Side-chain changes in a minibinder against ribosomal protein L17

An arginine juts from a helix of the target, 50S ribosomal protein L17 from the Parcubacteria group, and meets a cluster of glutamate and methionine side chains near the start of a 72-residue helical minibinder. All structures and outcomes here come from computer prediction, and none has been measured in a lab.

Target sequence: MRKRKSGRKFGREKDQRNALMTHLAGALIANGKIRTTEAKARELRPYVERLITKARKGNLATRRDLGRSLTPRQVKVLVDDIAPKFTSRPGGYTRIIKLPSRKSDGAKQAIIELL

Starting binder: DEDIQEMYVEKASTAILERAFQEGVSDGKLLRMLAVFKRNVKAKKKARGGKPLSLAQVMQIAKDAFDEIKNQ

The predicted pose of the binder on its target:
Amino acid sequence: MRKRKSGRKFGREKDQRNALMTHLAGALIANGKIRTTEAKARELRPYVERLITKARKGNLATRRDLGRSLTPRQVKVLVDDIAPKFTSRPGGYTRIIKLPSRKSDGAKQAIIELL
Amino acid sequence: DEDIQEMYVEKASTAILERAFQEGVSDGKLLRMLAVFKRNVKAKKKARGGKPLSLAQVMQIAKDAFDEIKNQ
């Protein structure tokens, strides 16, 4: 039984994936760009763009919501420094730049960066 | 200052992420490395009576957490 159908095991994999996206989002917020696999960059894009859309609102409820995923410093950077850059945009806050495959294992690489 | 301490933790977390990407570390191990790292930063600060850690100290804790989990 390699694939689990029971809820507890399935929920743990989802929790691990969410935790991974949270760490990648934090690194992107801190550095403006990160290098990772193309698959992770494509999954991260909608996640981080949702965070930016929330941060544009900037109200107290939104700051609390962001704090469930991000550290206080990350929320401050996102709301005060990053989100104001996108006040006239409805979306499209990130860019994915494809890189050559990693020679060691052929993995597809990408940079995801804030515009 | 606490903002500086958080910045050091973020730099070290980013270093863990980058090294894990370069070495092909599984997502499960990566998350364990980050959890061990953050726990050990807290423990080190507490053992020092709350005194701030230098960047070098934080980076060493990150390296040790990575090496510990990678070799399991």
């Amino acid at each position: 039984m390699r694939k689990r159908k029971s809820g507890r095991k399935f929920g743990r994999e989802k929790d691990q994936r969410n935790a991974l996206m949270t760490h990648l989002a934090g690194a992107l917020i801190a550095n403006g760009k990160i290098r990772t696999t193309e698959a992770k960059a494509r999954e991260l894009r909608p996640y981080v763009e949702r965070l930016i859309t929330k941060a544009r609102k900037g109200n107290l409820a939104t700051r609390r919501d962001l704090g469930r995923s991000l550290t206080p410093r990350q929320v401050k950077v996102l709301v005060d420094d990053i989100a104001p850059k996108f006040t006239s945009r409805p979306g499209g806050y990130t860019r994915i730049i494809k890189l050559p495959s990693r020679k060691s294992d052929g993995a597809k690489q990408a940079i995801i960066e804030l515009l | 200052d606490e903002d500086i301490q958080e910045m050091y933790v973020e730099k070290a977390s980013t270093a863990i992420l980058e090294r894990a990407f370069q070495e092909g570390v599984s997502d499960g191990k990566l998350l364990r490395m980050l959890a061990v790292f953050k726990r050990n930063v807290k423990a080190k600060k507490k053992a020092r009576g709350g005194k701030p850690l230098s960047l070098a100290q934080v980076m060493q804790i990150a390296k040790d957490a990575f090496d510990e989990i990678k070799n399991q």

That arginine is target R73, and its partners are E6, M7 and E10 on the binder's first helix. Further along this helix, T14 hydrogen-bonds to target N31, L17 rests on target H23, and F21 reaches the target's strands. From the second helix, D27, L31 and L34 lie along the target helix carrying Q16, A19, L20 and H23, with D27 also forming salt bridges to target R17 and K40. Each variant is built on the running best, initially the starting design, and compared with it. Changes always refer to the binder.

L31E comes out far behind in the prediction. The leucine, on the second helix, sits against target Q16, A19 and L20, whereas the glutamate variant cannot be placed on the target with confidence. A likely reason is the cost of stripping water from a carboxylate to set it on a largely nonpolar patch.

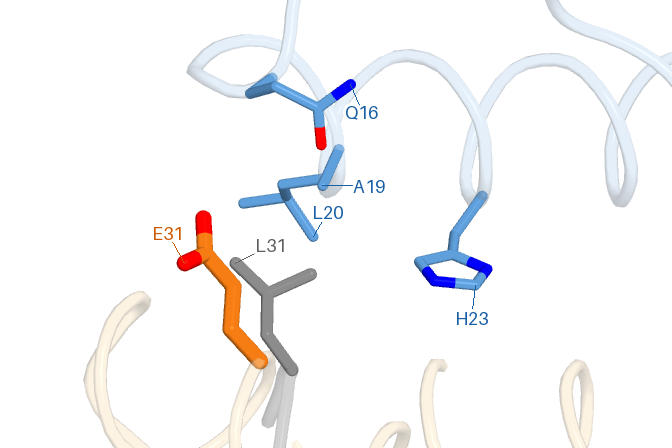
L31E beside target Q16, A19, L20 and H23, with the old side chain in gray, the new one in orange and target residues in blue. The close-ups each come from a single predicted structure, whose polar contacts are dashed; the discussion ignores those that don't recur across predictions.

With F21W, the modelled interface deteriorates. The phenylalanine lies against target R35, T36, T37, R102 and Q109, and its backbone hydrogen-bonds to R102. Tryptophan keeps most of this but loses T37, while binder L17 picks up target L24. The larger ring may fit this spot less comfortably.

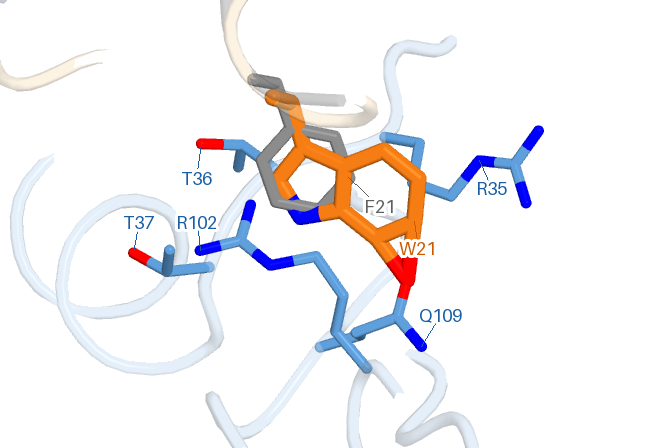
F21W among target R35, T36, T37, R102 and Q109.

A65V leaves the prediction about where it was. Neither alanine nor valine at this third-helix position makes lasting contact with the target, so the extra methyl groups presumably have nothing to offer the interface. Alanine stays.

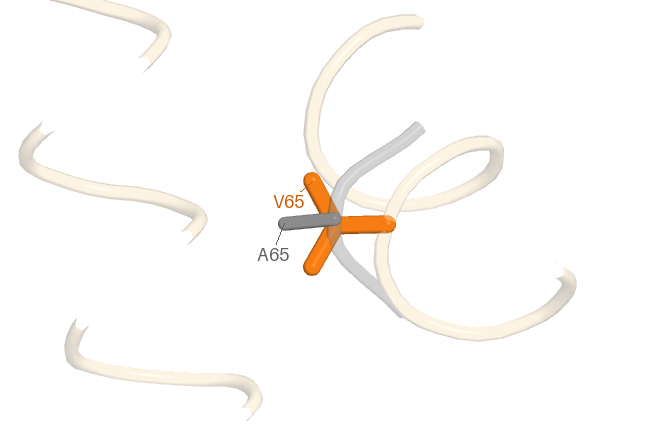
A65V, with no target residue near enough to be drawn.

E10L is a predicted loss. The first-helix glutamate forms a salt bridge with target R73, while leucine only grazes target Q74. Leucine is similar in bulk but uncharged, which points to the missing charge pair as the cause.

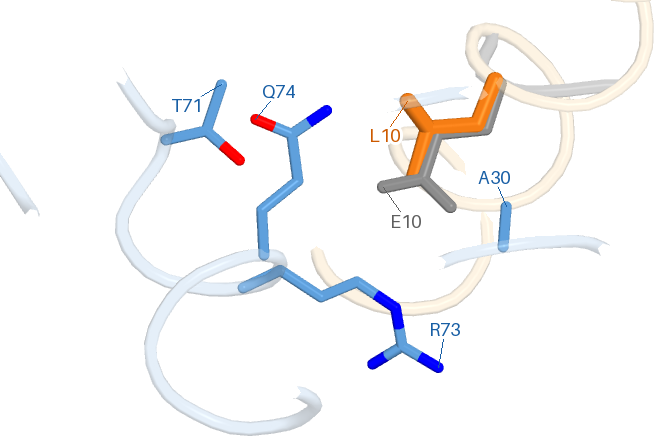
E10L near target A30, T71, R73 and Q74.

L17I+Q22A comes out ahead in the prediction and becomes the running best. Both positions are on the first helix. Isoleucine rests on target H23 as leucine does, and position 22 stays at the margin, brushing target R35 and R102 as glutamine and R102 and Q109 as alanine.

More happens at neighboring positions. Binder T14 gains contact with target A27, binder E18 hydrogen-bonds to the backbone of target R35, and binder F21 trades target R35 and Q109 for L24. This suggests that the helix settles a little differently, though neither change can be credited alone.

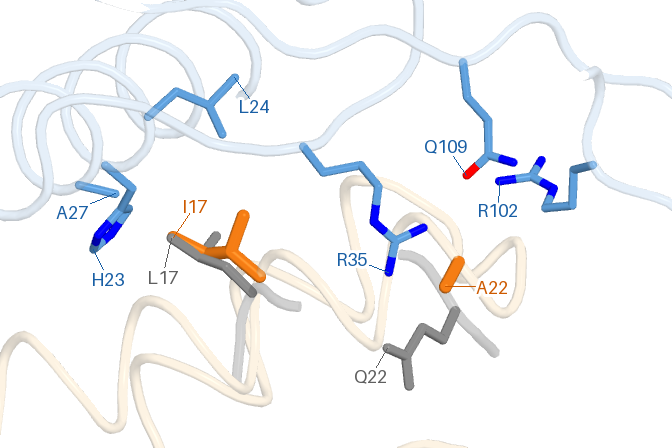
L17I+Q22A with target H23, L24, A27, R35, R102 and Q109.

L31V is predicted to destabilize the complex. In the running best, the leucine touches target Q16 and A19, and valine touches A19 and L20 instead. Binder I17 and L30 gain contact with target L24 and L20, respectively, while binder T14 loses target A27. Valine is still nonpolar, but its shorter, branched shape probably fills the space less well.

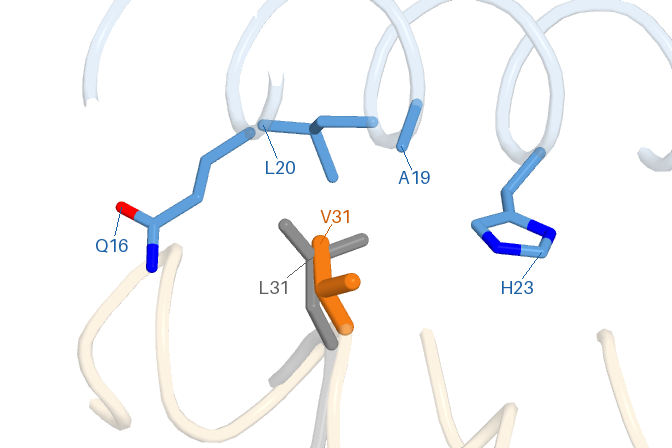
L31V against target Q16, A19, L20 and H23.

G24W+L31S brings a large predicted loss. Beforehand, the binder's loop glycine just skims target R102 and its L31 covers target Q16 and A19. Afterward, no reliable binding arrangement emerges. Losing the leucine to a small polar residue is a plausible cause, given the other changes at 31, but a bulky tryptophan could also strain the loop, and the two effects cannot be separated.

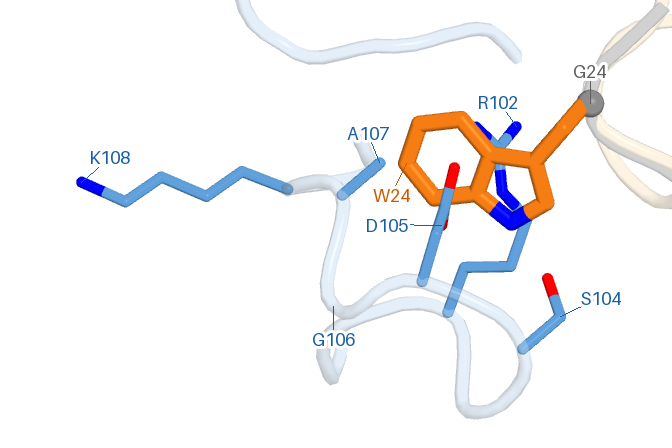
G24W, with the variant laid onto the earlier design's pose, near target R102 and S104 through K108.

G28E makes no appreciable difference to the prediction. Glycine and glutamate at this second-helix position both have only glancing contact with target Q16. There seems to be room for a side chain but little for it to do, and the change is not kept.

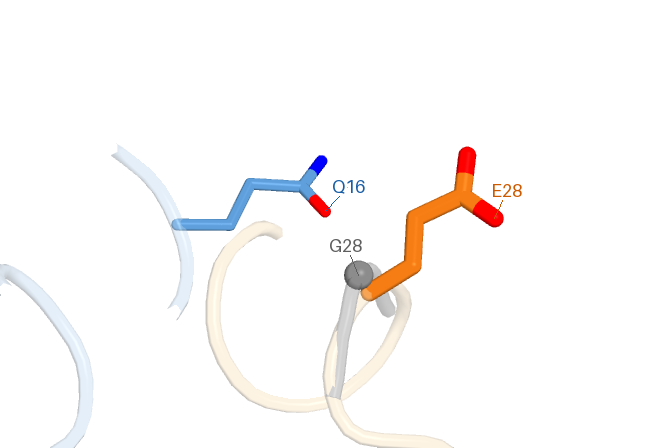
G28E next to target Q16.

The modelled interface improves with E10D, which is carried forward. Aspartate retains the glutamate's contact with target A30 and its salt bridge to target R73, and adds a hydrogen bond to target Q74. Binder E6 also gains a hydrogen bond to the R73 backbone, and binder I17 reaches target L24. Read alongside E10L, this suggests that the charge matters and that a side chain shorter by one methylene places it better.

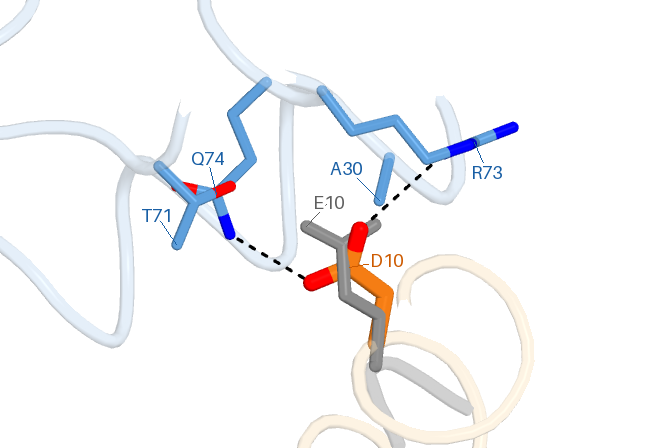
E10D with target A30, T71, R73 and Q74.

M7W+D27V falls far behind the running best in the prediction. On the first helix, tryptophan leans on target R73 as methionine does. On the second, valine keeps the aspartate's contact with target L20 but cannot form its salt bridge to target K40. Binder I17 also loses target L24. The broken charge pair is the more obvious suspect, although this variant alone cannot clear the tryptophan.

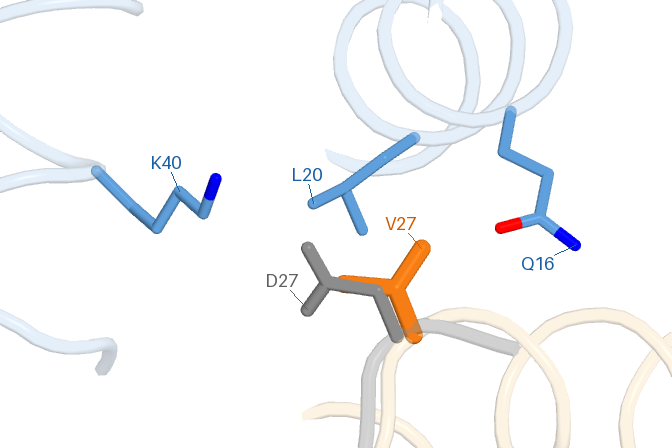
D27V near target Q16, L20 and K40.

M7E scores about even in the prediction, so methionine stays. Both side chains lie against target R73. A glutamate beside an arginine might be expected to form a salt bridge, but none appears, a reminder that opposite charges also need suitable geometry to pair.

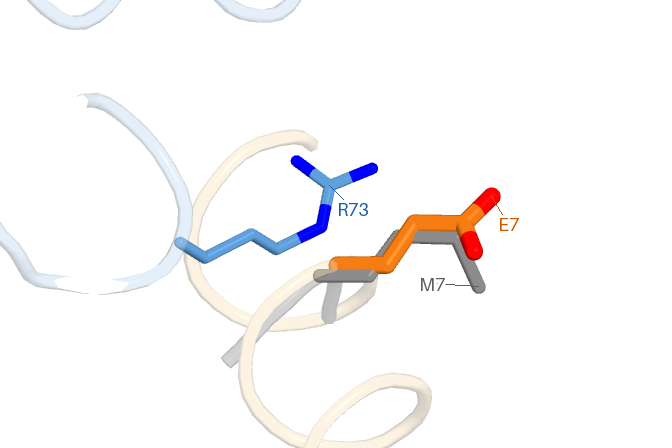
M7E beside target R73.

With D27L, the modelled interface deteriorates sharply. Leucine keeps target L20 and adds Q16, but the salt bridge to target K40 is gone. Elsewhere, binder I17 swaps target L24 for I34, binder E18 also meets I34, and binder F21 meets target L20. The added packing evidently does not compensate. Since this change is made alone, it supports the inference that the lost carboxylate also hurts the variant containing D27V.

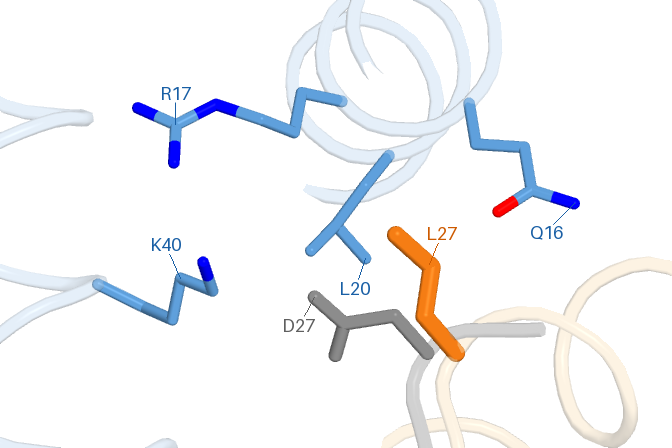
D27L among target Q16, R17, L20 and K40.

A56S is neutral in the prediction and is not retained. Like position 65, this site is on the third helix, and neither the alanine nor the more polar serine engages the target consistently.

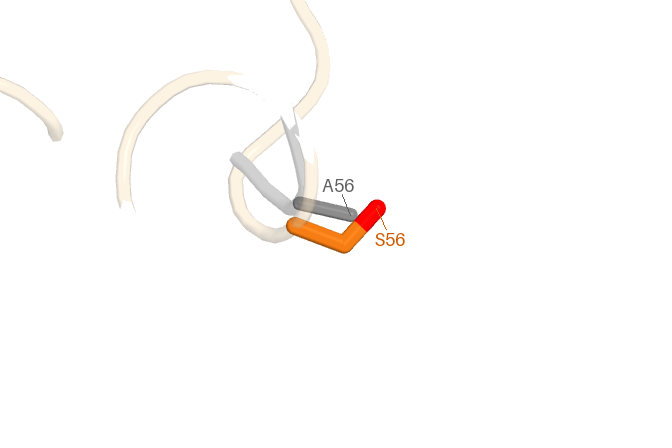
A56S, with no target residue within drawing range.

E6D yields neither a clear predicted gain nor a loss. The first-helix glutamate touches target R73 and hydrogen-bonds to its backbone, while aspartate keeps only the packing. That bond therefore seems to contribute little, and shortening an acid does not help here as it does at position 10. The running best keeps E6.

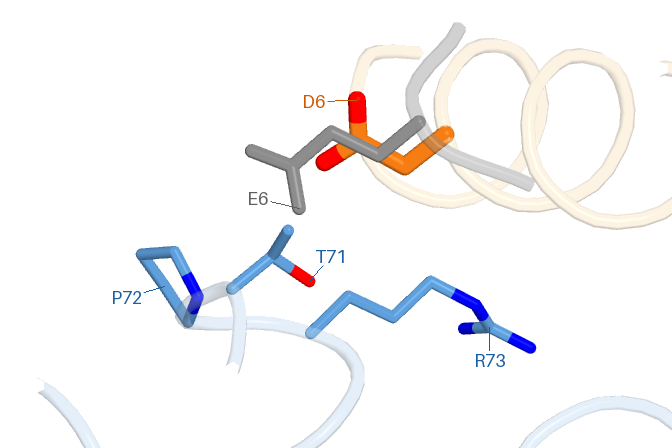
E6D near target T71, P72 and R73.

After T14I, the modelled interface holds roughly steady. Threonine and isoleucine both sit against target A27 and N31 from the middle of the first helix. Both branch at the beta carbon, so shape may count for more here than the hydroxyl group. Threonine remains.

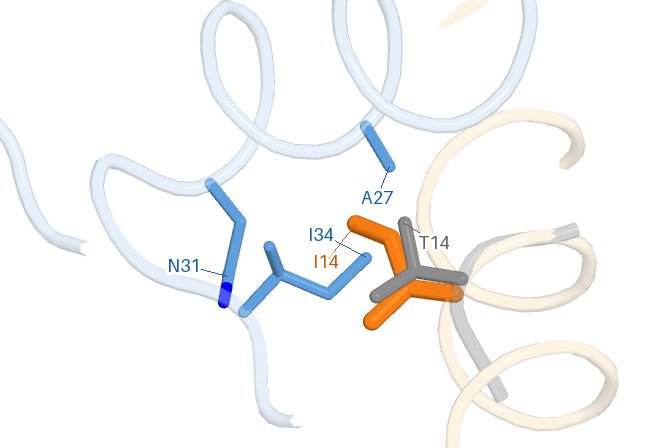
T14I facing target A27, N31 and I34.

F21M is predicted to stabilize the complex and joins the running best. Going in, the phenylalanine contacts target L24, T36 and K40, with a hydrogen bond from its backbone to target R102. Methionine gives up L24, keeps the rest and adds a backbone hydrogen bond to target Q109. A slim, flexible side chain may let the main chain settle more favorably, which would also fit the loss seen with bulky tryptophan.

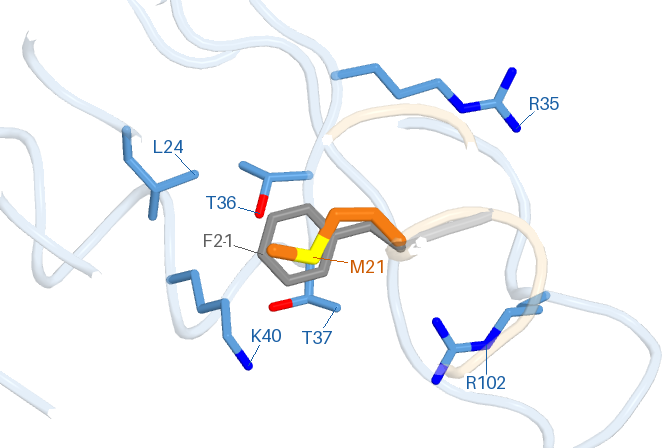
F21M among target L24, R35, T36, T37, K40 and R102.

L31Y comes out behind in the prediction. Tyrosine touches target Q16 and A19 just as leucine does, so the contacts do not explain the result. Its flat ring and hydroxyl may simply suit this surface less well.

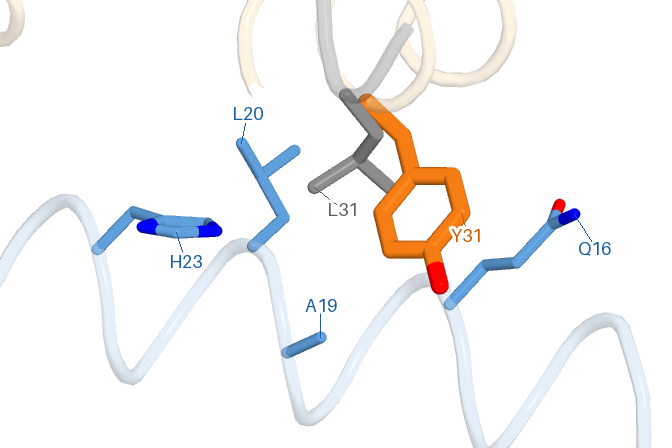
L31Y beside target Q16, A19, L20 and H23.

The best design overall carries E10D+L17I+F21M+Q22A. It comes out far ahead of the start in the prediction, and its interface is modelled with confidence.

Final binder: DEDIQEMYVDKASTAIIERAMAEGVSDGKLLRMLAVFKRNVKAKKKARGGKPLSLAQVMQIAKDAFDEIKNQ

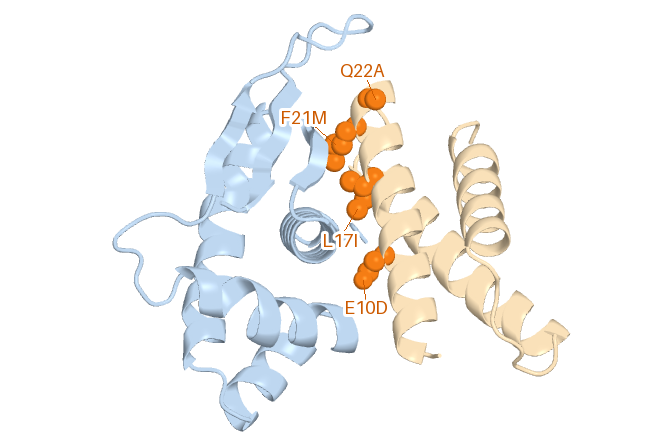
The whole final complex, with the target in pale blue, the binder in pale orange and the side chains that differ from the start as orange spheres.

Against this target, the predictions favor acidic anchors at separate parts of the site, together with aliphatic side chains of moderate size. Binder position 27 does best as an aspartate paired with target K40, and position 10 as an aspartate that reaches target R73 and Q74. At binder position 31, facing target Q16 and A19, leucine beats the charged, shorter and aromatic alternatives tried. Position 21 prefers methionine against target T36 and K40, with its backbone bonded to R102 and Q109. Isoleucine at 17, on target H23, and alanine at 22 are favored as a pair.

The predictions argue against trading either anchor for a hydrophobic residue, putting glutamate at 31 or enlarging 21 to tryptophan. They are largely indifferent to the single changes tried at binder positions 6, 7, 14 and 28, and at 56 and 65 on the third helix, which makes those the places with the most apparent freedom.